The target is a glutaredoxin family protein from a Chloroflexota bacterium.

Target sequence: MALQPHPGTLLLYRRTDCTLCDEARILVQAALEQRVLRGESAVSVREVDVASDAELERRFGASVPVLSIDGMELGLAVSGRQIQAFLDRALGRAV

Starting nanobody sequence: QVQLQESGGGLVQAGGSLRLTCALSERIDDFRILGWFRQPPGKEREFVASLRVSTGITHYTDSVKGRFTISRDNAENTLYLQMNSLKTEDTAVYYCAAVALLSGPDWEVLEYWGQGTQVTVSS

In silico complex, binder last:
Amino acid sequence: MALQPHPGTLLLYRRTDCTLCDEARILVQAALEQRVLRGESAVSVREVDVASDAELERRFGASVPVLSIDGMELGLAVSGRQIQAFLDRALGRAV
Amino acid sequence: QVQLQESGGGLVQAGGSLRLTCALSERIDDFRILGWFRQPPGKEREFVASLRVSTGITHYTDSVKGRFTISRDNAENTLYLQMNSLKTEDTAVYYCAAVALLSGPDWEVLEYWGQGTQVTVSS
Repeated sequence: MALQPHPGTLLLYRRTDCTLCDEARILVQAALEQRVLRGESAVSVREVDVASDAELERRFGASVPVLSIDGMELGLAVSGRQIQAFLDRALGRAV
Repeated sequence: QVQLQESGGGLVQAGGSLRLTCALSERIDDFRILGWFRQPPGKEREFVASLRVSTGITHYTDSVKGRFTISRDNAENTLYLQMNSLKTEDTAVYYCAAVALLSGPDWEVLEYWGQGTQVTVSS
């Protein structure tokens, strides 16, 4: 049974030289892999350096790493449990 | 393009053993996770076992722990499920699955599935 990708893009706002941001990437990759293994849709992810735009720096700079998709956000995304719960809310979960 | 083909299913008596084989068309090292799922009659597909390629770490659903073993042969591009002490509730179509990461500025988790192989455990 083929799964369809989620139509949106999951944004990971981050900084260069940010250990927490690197850990968040790993946790997001792991969470998405587990979701796909249990039959949930894949999603594209884009990493965005907040230093690239003054408005992003102002909005997110103190909160990186930030996950964002479809108008939903999770700031200080440093917990695998919070990341998994966020993805379940934003992308849906088959129980 | 990427193809997974299961084999080794069949009819077996309770207490018996079977070994399922999944042939992959690409190198095992190109995948992040390999896994087995099953669909019992009249039920939804459920997780059985997984193997993270980079670490060799495995996970199993509780009902198969101690009885089933997931393993791989990198040289043969083959994933296995050794099923021992089979029970009638293990009756299902078994699917192998593979998870890959498409890397780049926009990365994506991709999944591939086999067509399934029937396992029937009689009492």

All structures and outcomes below are computed predictions, with no binding measurements behind them.

## Variant 1: E111→F

The first replacement puts an aromatic ring in place of an acid in the binder's CDR3. The starting design has no reliable placement on the target, so E111 has no assignable partners.

The variant ranks better and becomes the current lead. F111 rests against target L3 and V36, and its backbone hydrogen-bonds to that of L3. These nonpolar surroundings probably suit an uncharged side chain better than a carboxylate.

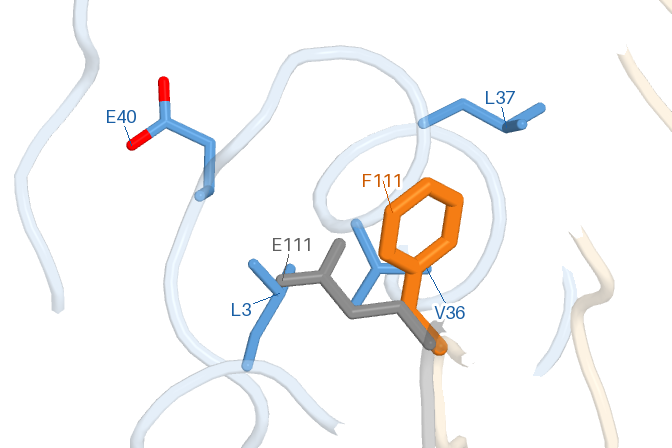
E111→F, with the old side chain in gray, the new one in orange, and target L3, V36, L37 and E40 in blue. Each close-up shows one of several predicted models, with close polar atoms joined by dashes; the text counts only contacts that most of the models share.

## Variant 2: R32→E + Y112→R

Binder R32, in CDR1, forms a salt bridge with target E33, while Y112, in CDR3, only grazes target M1 and A2.

The pair ranks far worse and is dropped, with no dependable complex predicted. Repulsion between the new glutamate and target E33 is plausible, although either replacement could contribute.

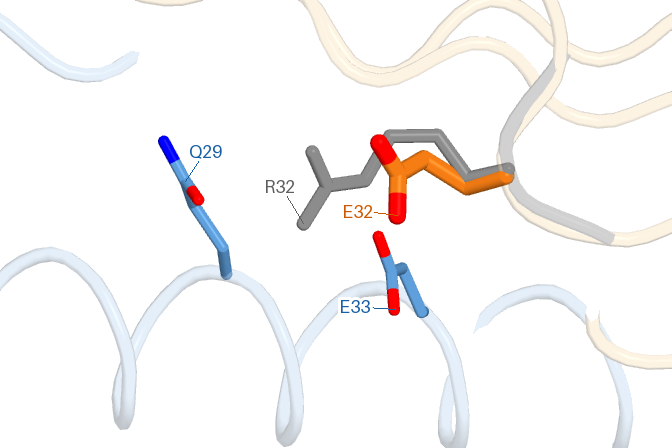
R32→E near target Q29 and E33, with the variant laid onto the earlier pose.

## Variant 3: V109→P

In CDR3, binder V109 lies against L32, E33 and V36 of the target helix.

Proline ranks about the same, so valine stays. The binder shifts, leaving P109 in light contact with target A42, V43 and S44. Binder I33 gains target V36, and framework F47 gains target R38 and G39. Meanwhile, binder F37 and V99 leave target L37, and binder D106 loses its salt bridge to target R46. The gains and losses may roughly cancel.

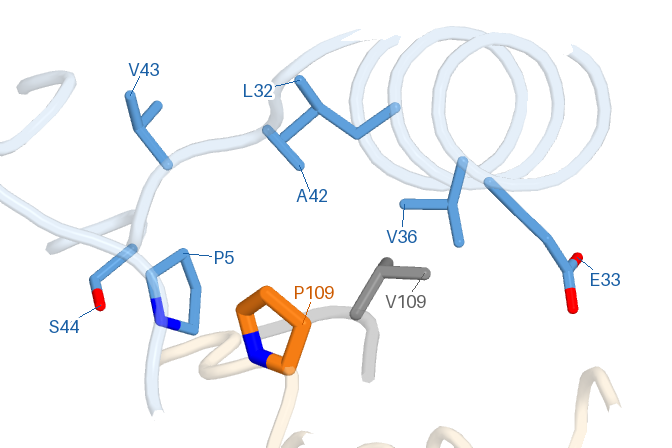
V109→P with target L32, E33, V36, A42, V43 and S44.

## Variant 4: Y112→G

This replacement removes the CDR3 side chain that brushes target M1 and A2.

It ranks lower, and tyrosine is kept. The binder can no longer be placed reliably, which the loss of such faint contacts hardly explains. Glycine may make the loop too flexible.

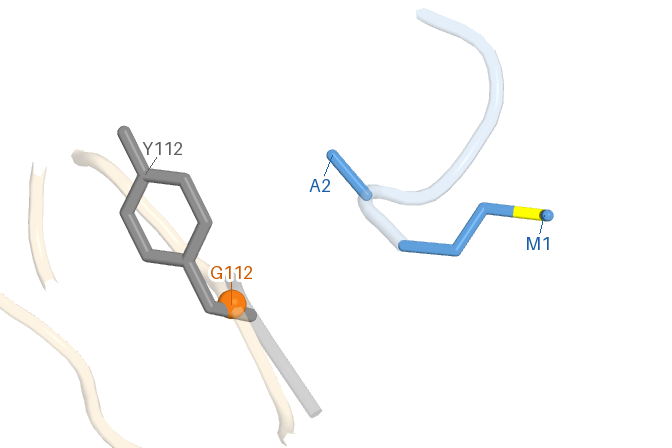
Y112→G beside target M1 and A2.

## Variant 5: V99→H

Binder V99, early in CDR3, nestles against E33, V36 and L37 on the target helix.

With histidine the design ranks worse, and the current lead stands. No clear binding geometry emerges. A larger, more polar ring probably fits poorly where a compact aliphatic group meets the helix.

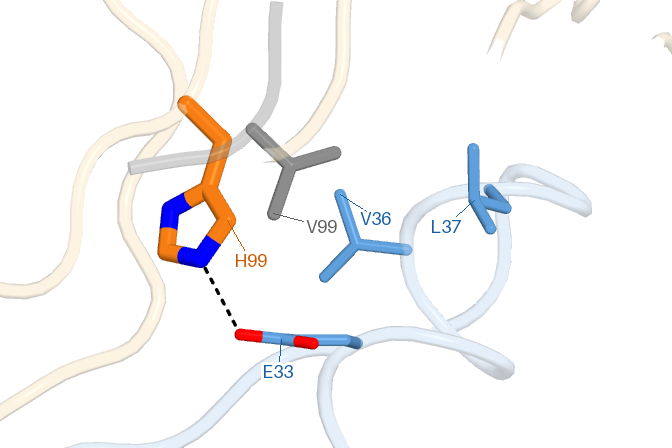
V99→H with target E33, V36 and L37.

## Variant 6: R32→L

Leucine takes the place of the CDR1 arginine that pairs with target E33.

The variant ranks far lower and is set aside. Its position on the target is uncertain. Leucine cannot form a salt bridge, which suggests that losing the positive charge is costly even when no repulsion is introduced.

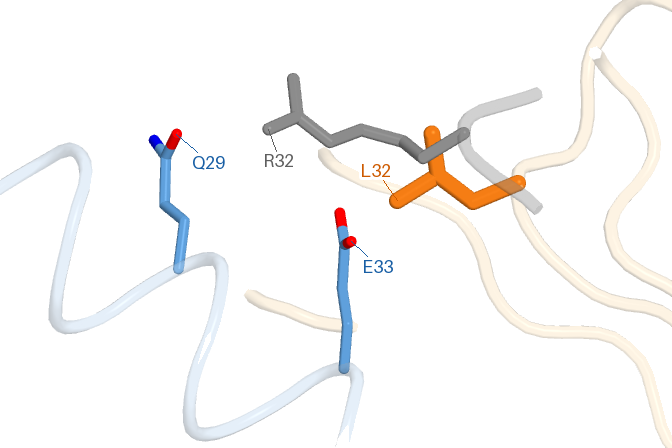
R32→L near target Q29 and E33.

## Variant 7: H59→Y + F111→Y

Binder H59, in CDR2, has no consistent target partner. Binder F111 touches target L3 and V36 and makes the backbone hydrogen bond to L3.

Together the tyrosines rank higher, and both enter the current lead. Y59 lies against target L37 and R38, while Y111 keeps V36 and the backbone bond but stops packing against L3. Binder I33 gains target V36, and binder F47 gains target R38 and G39. Binder F37 and V99 lose target L37, and binder V109 loses target E33. Fuller coverage of the helix end may help, but neither replacement can be credited alone.

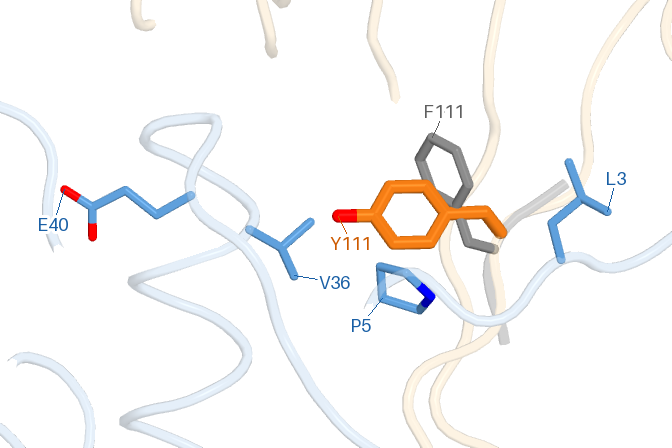
F111→Y with target L3, P5, V36 and E40, the old binder laid onto the new pose.

## Variant 8: I33→R

In CDR1, binder I33 sits against target E33, V36 and L37.

Arginine ranks far worse and is not retained. The prediction settles on no trustworthy arrangement. Despite the nearby acid, this site is largely nonpolar, and burying a long, charged side chain there is probably unfavorable.

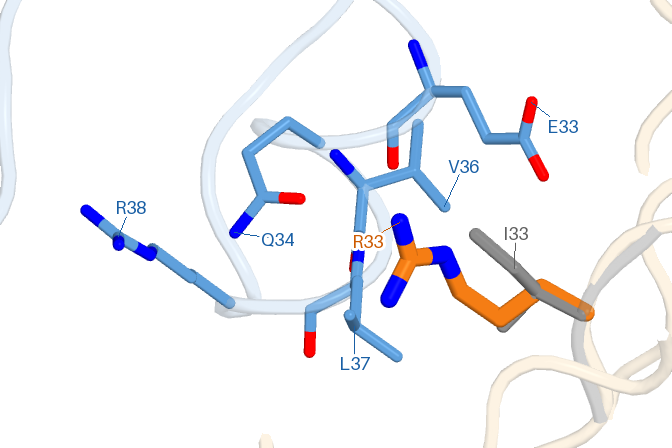
I33→R with target E33, V36 and L37, the variant laid onto the earlier pose.

## Variant 9: Y59→R

Here arginine replaces the CDR2 ring that covers target L37 and R38.

The result ranks far lower, so Y59 remains. No reliable complex is available to inspect, but arginine may both forfeit the ring's packing and repel target R38.

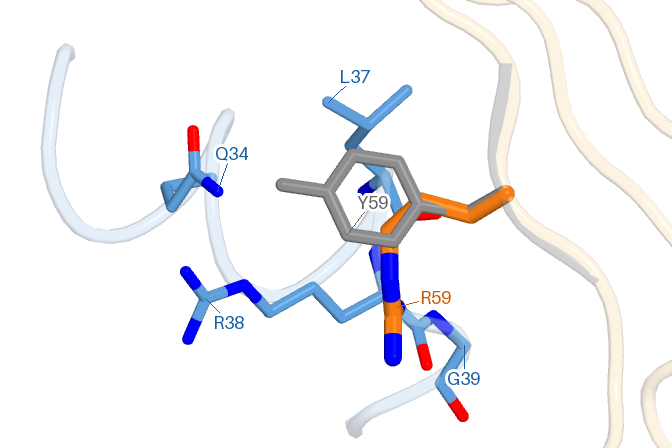
Y59→R near target L37 and R38, with the variant laid onto the earlier pose.

## Variant 10: I33→N + R52→Q

Binder I33 contacts target E33, V36 and L37. Binder R52, in CDR2, forms a salt bridge with target E33, hydrogen-bonds to Q34 and leans on L37.

This pair ranks far worse and is discarded. The binding mode is unresolved. Asparagine brings polarity to a nonpolar contact and glutamine removes a charge pair, so either or both could be responsible.

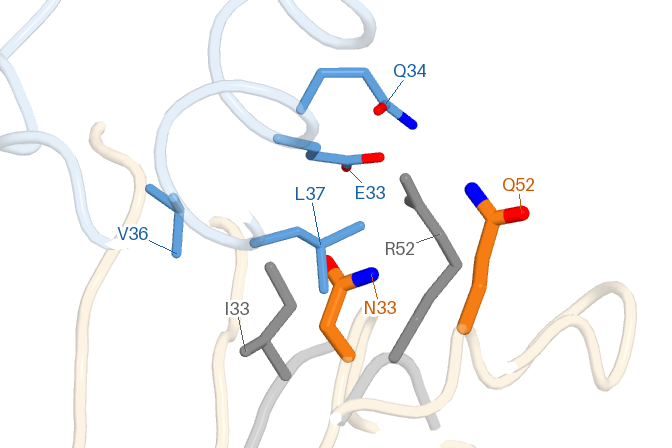
I33→N + R52→Q with target E33, Q34, V36 and L37.

## Variant 11: F31→L + Y59→H

Binder F31, in CDR1, makes no lasting contact with the target, whereas binder Y59 meets target L37 and R38.

The combination ranks far lower, leaving the current lead unchanged. L31 also lacks a regular partner, H59 keeps the tyrosine's partners, and binder L101 loses target Q29. These modest changes do not explain so large a drop. F31 may support the shape of CDR1, or histidine may pack less well than tyrosine.

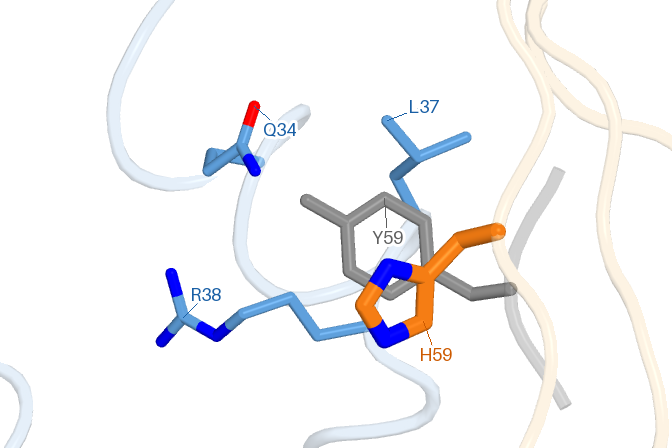
Y59→H with target Q34, L37 and R38.

## Variant 12: D106→E

Binder D106, in CDR3, lies against R46 on a target strand and forms a salt bridge with it.

Glutamate leaves the ranking essentially unchanged, and aspartate stays. E106 makes the same contacts, suggesting that the charge pair tolerates a longer side chain.

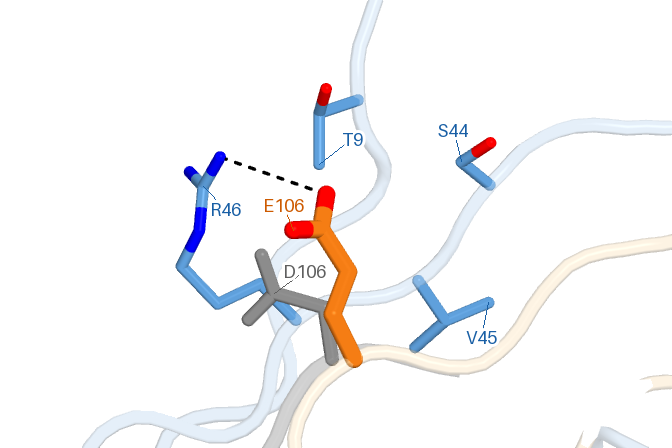
D106→E beside target S44, V45 and R46.

## Variant 13: E108→R

This replacement reverses the charge of a CDR3 residue that touches and hydrogen-bonds to target S44.

It ranks about level with the current lead and is not adopted. R108 only skims S44. Binder L101 loses target Q29, and binder W107 loses its contact with target V28 and its hydrogen bond to E47. Neither these interactions nor the acid at 108 appears essential.

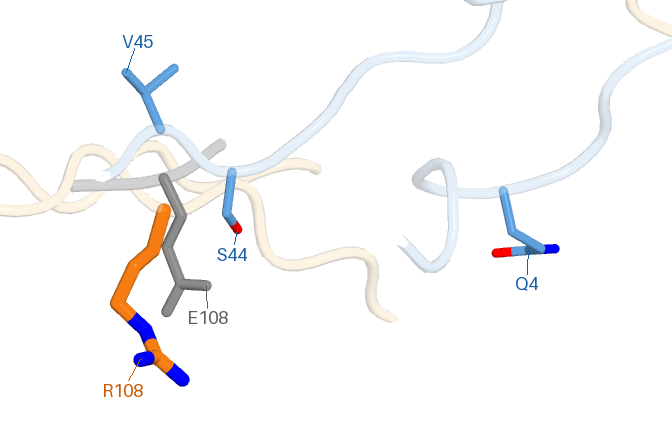
E108→R with target Q4, S44 and V45.

## Variant 14: R32→K

Lysine replaces the CDR1 arginine in its salt bridge with target E33.

The two rank about equally, and arginine is kept. K32 makes only glancing contact with E33. Binder P105 gains a backbone hydrogen bond with target E47, and binder E108 stops packing against target S44. Set beside the leucine and glutamate variants, this suggests that positive charge matters more here than a precise salt bridge.

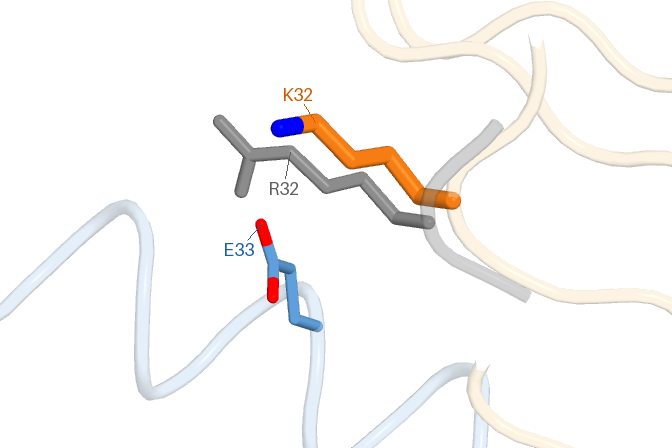
R32→K beside target E33.

## Variant 15: D106→M + Y112→G

Within CDR3, binder D106 pairs with target R46, and binder Y112 now rests on target A2.

The variant ranks far worse and is dropped. It has no convincing placement. Y112→G alone ranks lower in an earlier design, so the missing salt bridge may add to that cost, but its share is not isolated.

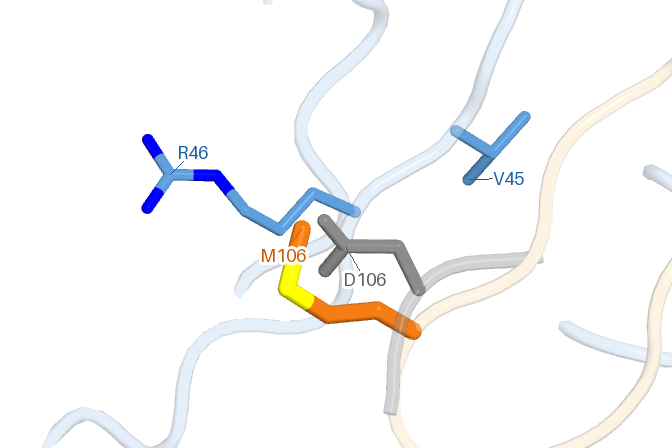
D106→M with target V45 and R46.

## Variant 16: Y111→A

Binder Y111, in CDR3, lies against target V36 and shares a backbone hydrogen bond with target L3. Alanine trims its side chain to a methyl group.

The variant ranks far better and becomes the current lead. A111 keeps V36 but loses the bond to L3, and the binder shifts. Binder R32 gains a hydrogen bond to target Q29, framework F37 returns to target L37, and binder V99 gains target E33. Binder I33 leaves target V36, and binder F47 leaves target R38 and G39. A small side chain probably lets the binder seat better on the helix. The earlier benefit of phenylalanine may thus owe more to removing the acid than to adding a ring.

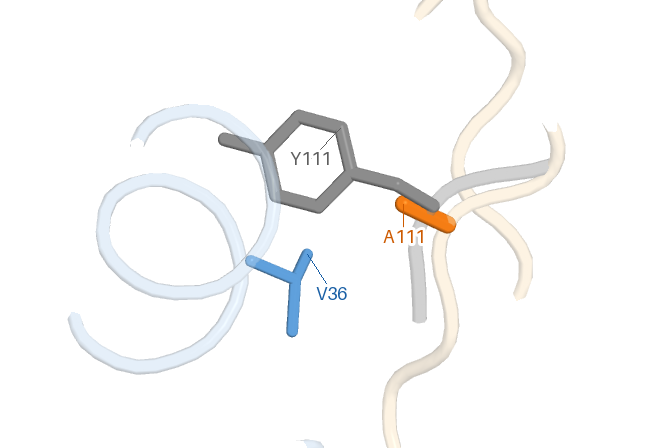
Y111→A beside target V36, with the old binder laid onto the new pose.

## What the predictions favor

The best design carries H59→Y + E111→A relative to the start, ranks far higher, and has a confidently predicted interface.

Its sequence: QVQLQESGGGLVQAGGSLRLTCALSERIDDFRILGWFRQPPGKEREFVASLRVSTGITYYTDSVKGRFTISRDNAENTLYLQMNSLKTEDTAVYYCAAVALLSGPDWEVLAYWGQGTQVTVSS

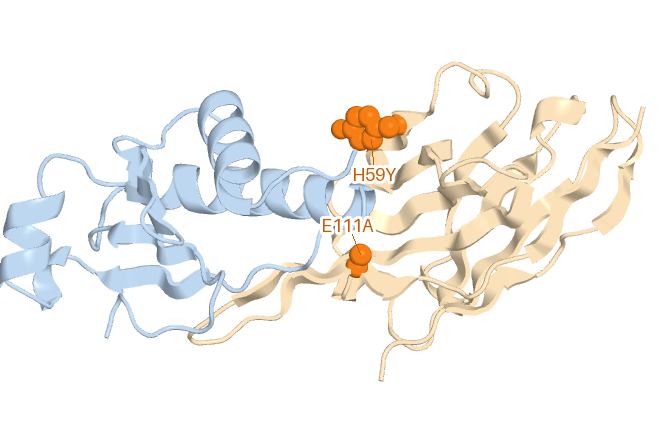
The whole final complex, with the target pale blue, the binder pale orange, and side chains that differ from the start as orange spheres.

The predictions favor nonpolar cover for target L32, V36 and L37, supplied by binder I33, V99, V109 and A111 together with framework F37 and W113. Position 111 does best small and uncharged. Binder W107 spans the target's helix and strand, contacting V28, Q29, L32 and V45 and hydrogen-bonding to V45 and E47, although no variant replaces it.

Around this patch, the predictions favor complementary charge: binder R32 and R52 facing target E33, and an acid at binder 106 facing target R46. Lysine serves about as well at 32, as does glutamate at 106, while 108 tolerates arginine and 109 proline. Tyrosine is preferred at binder 59 in the earlier pose, though it is not among the final design's main contacts.

The binder changes to avoid are loss of positive charge at 32, arginine at 33 or 59, histidine at 99, glutamate at 111 and glycine at 112. F31→L, I33→N, R52→Q and D106→M are also suspect, but the evidence against them comes only from paired replacements.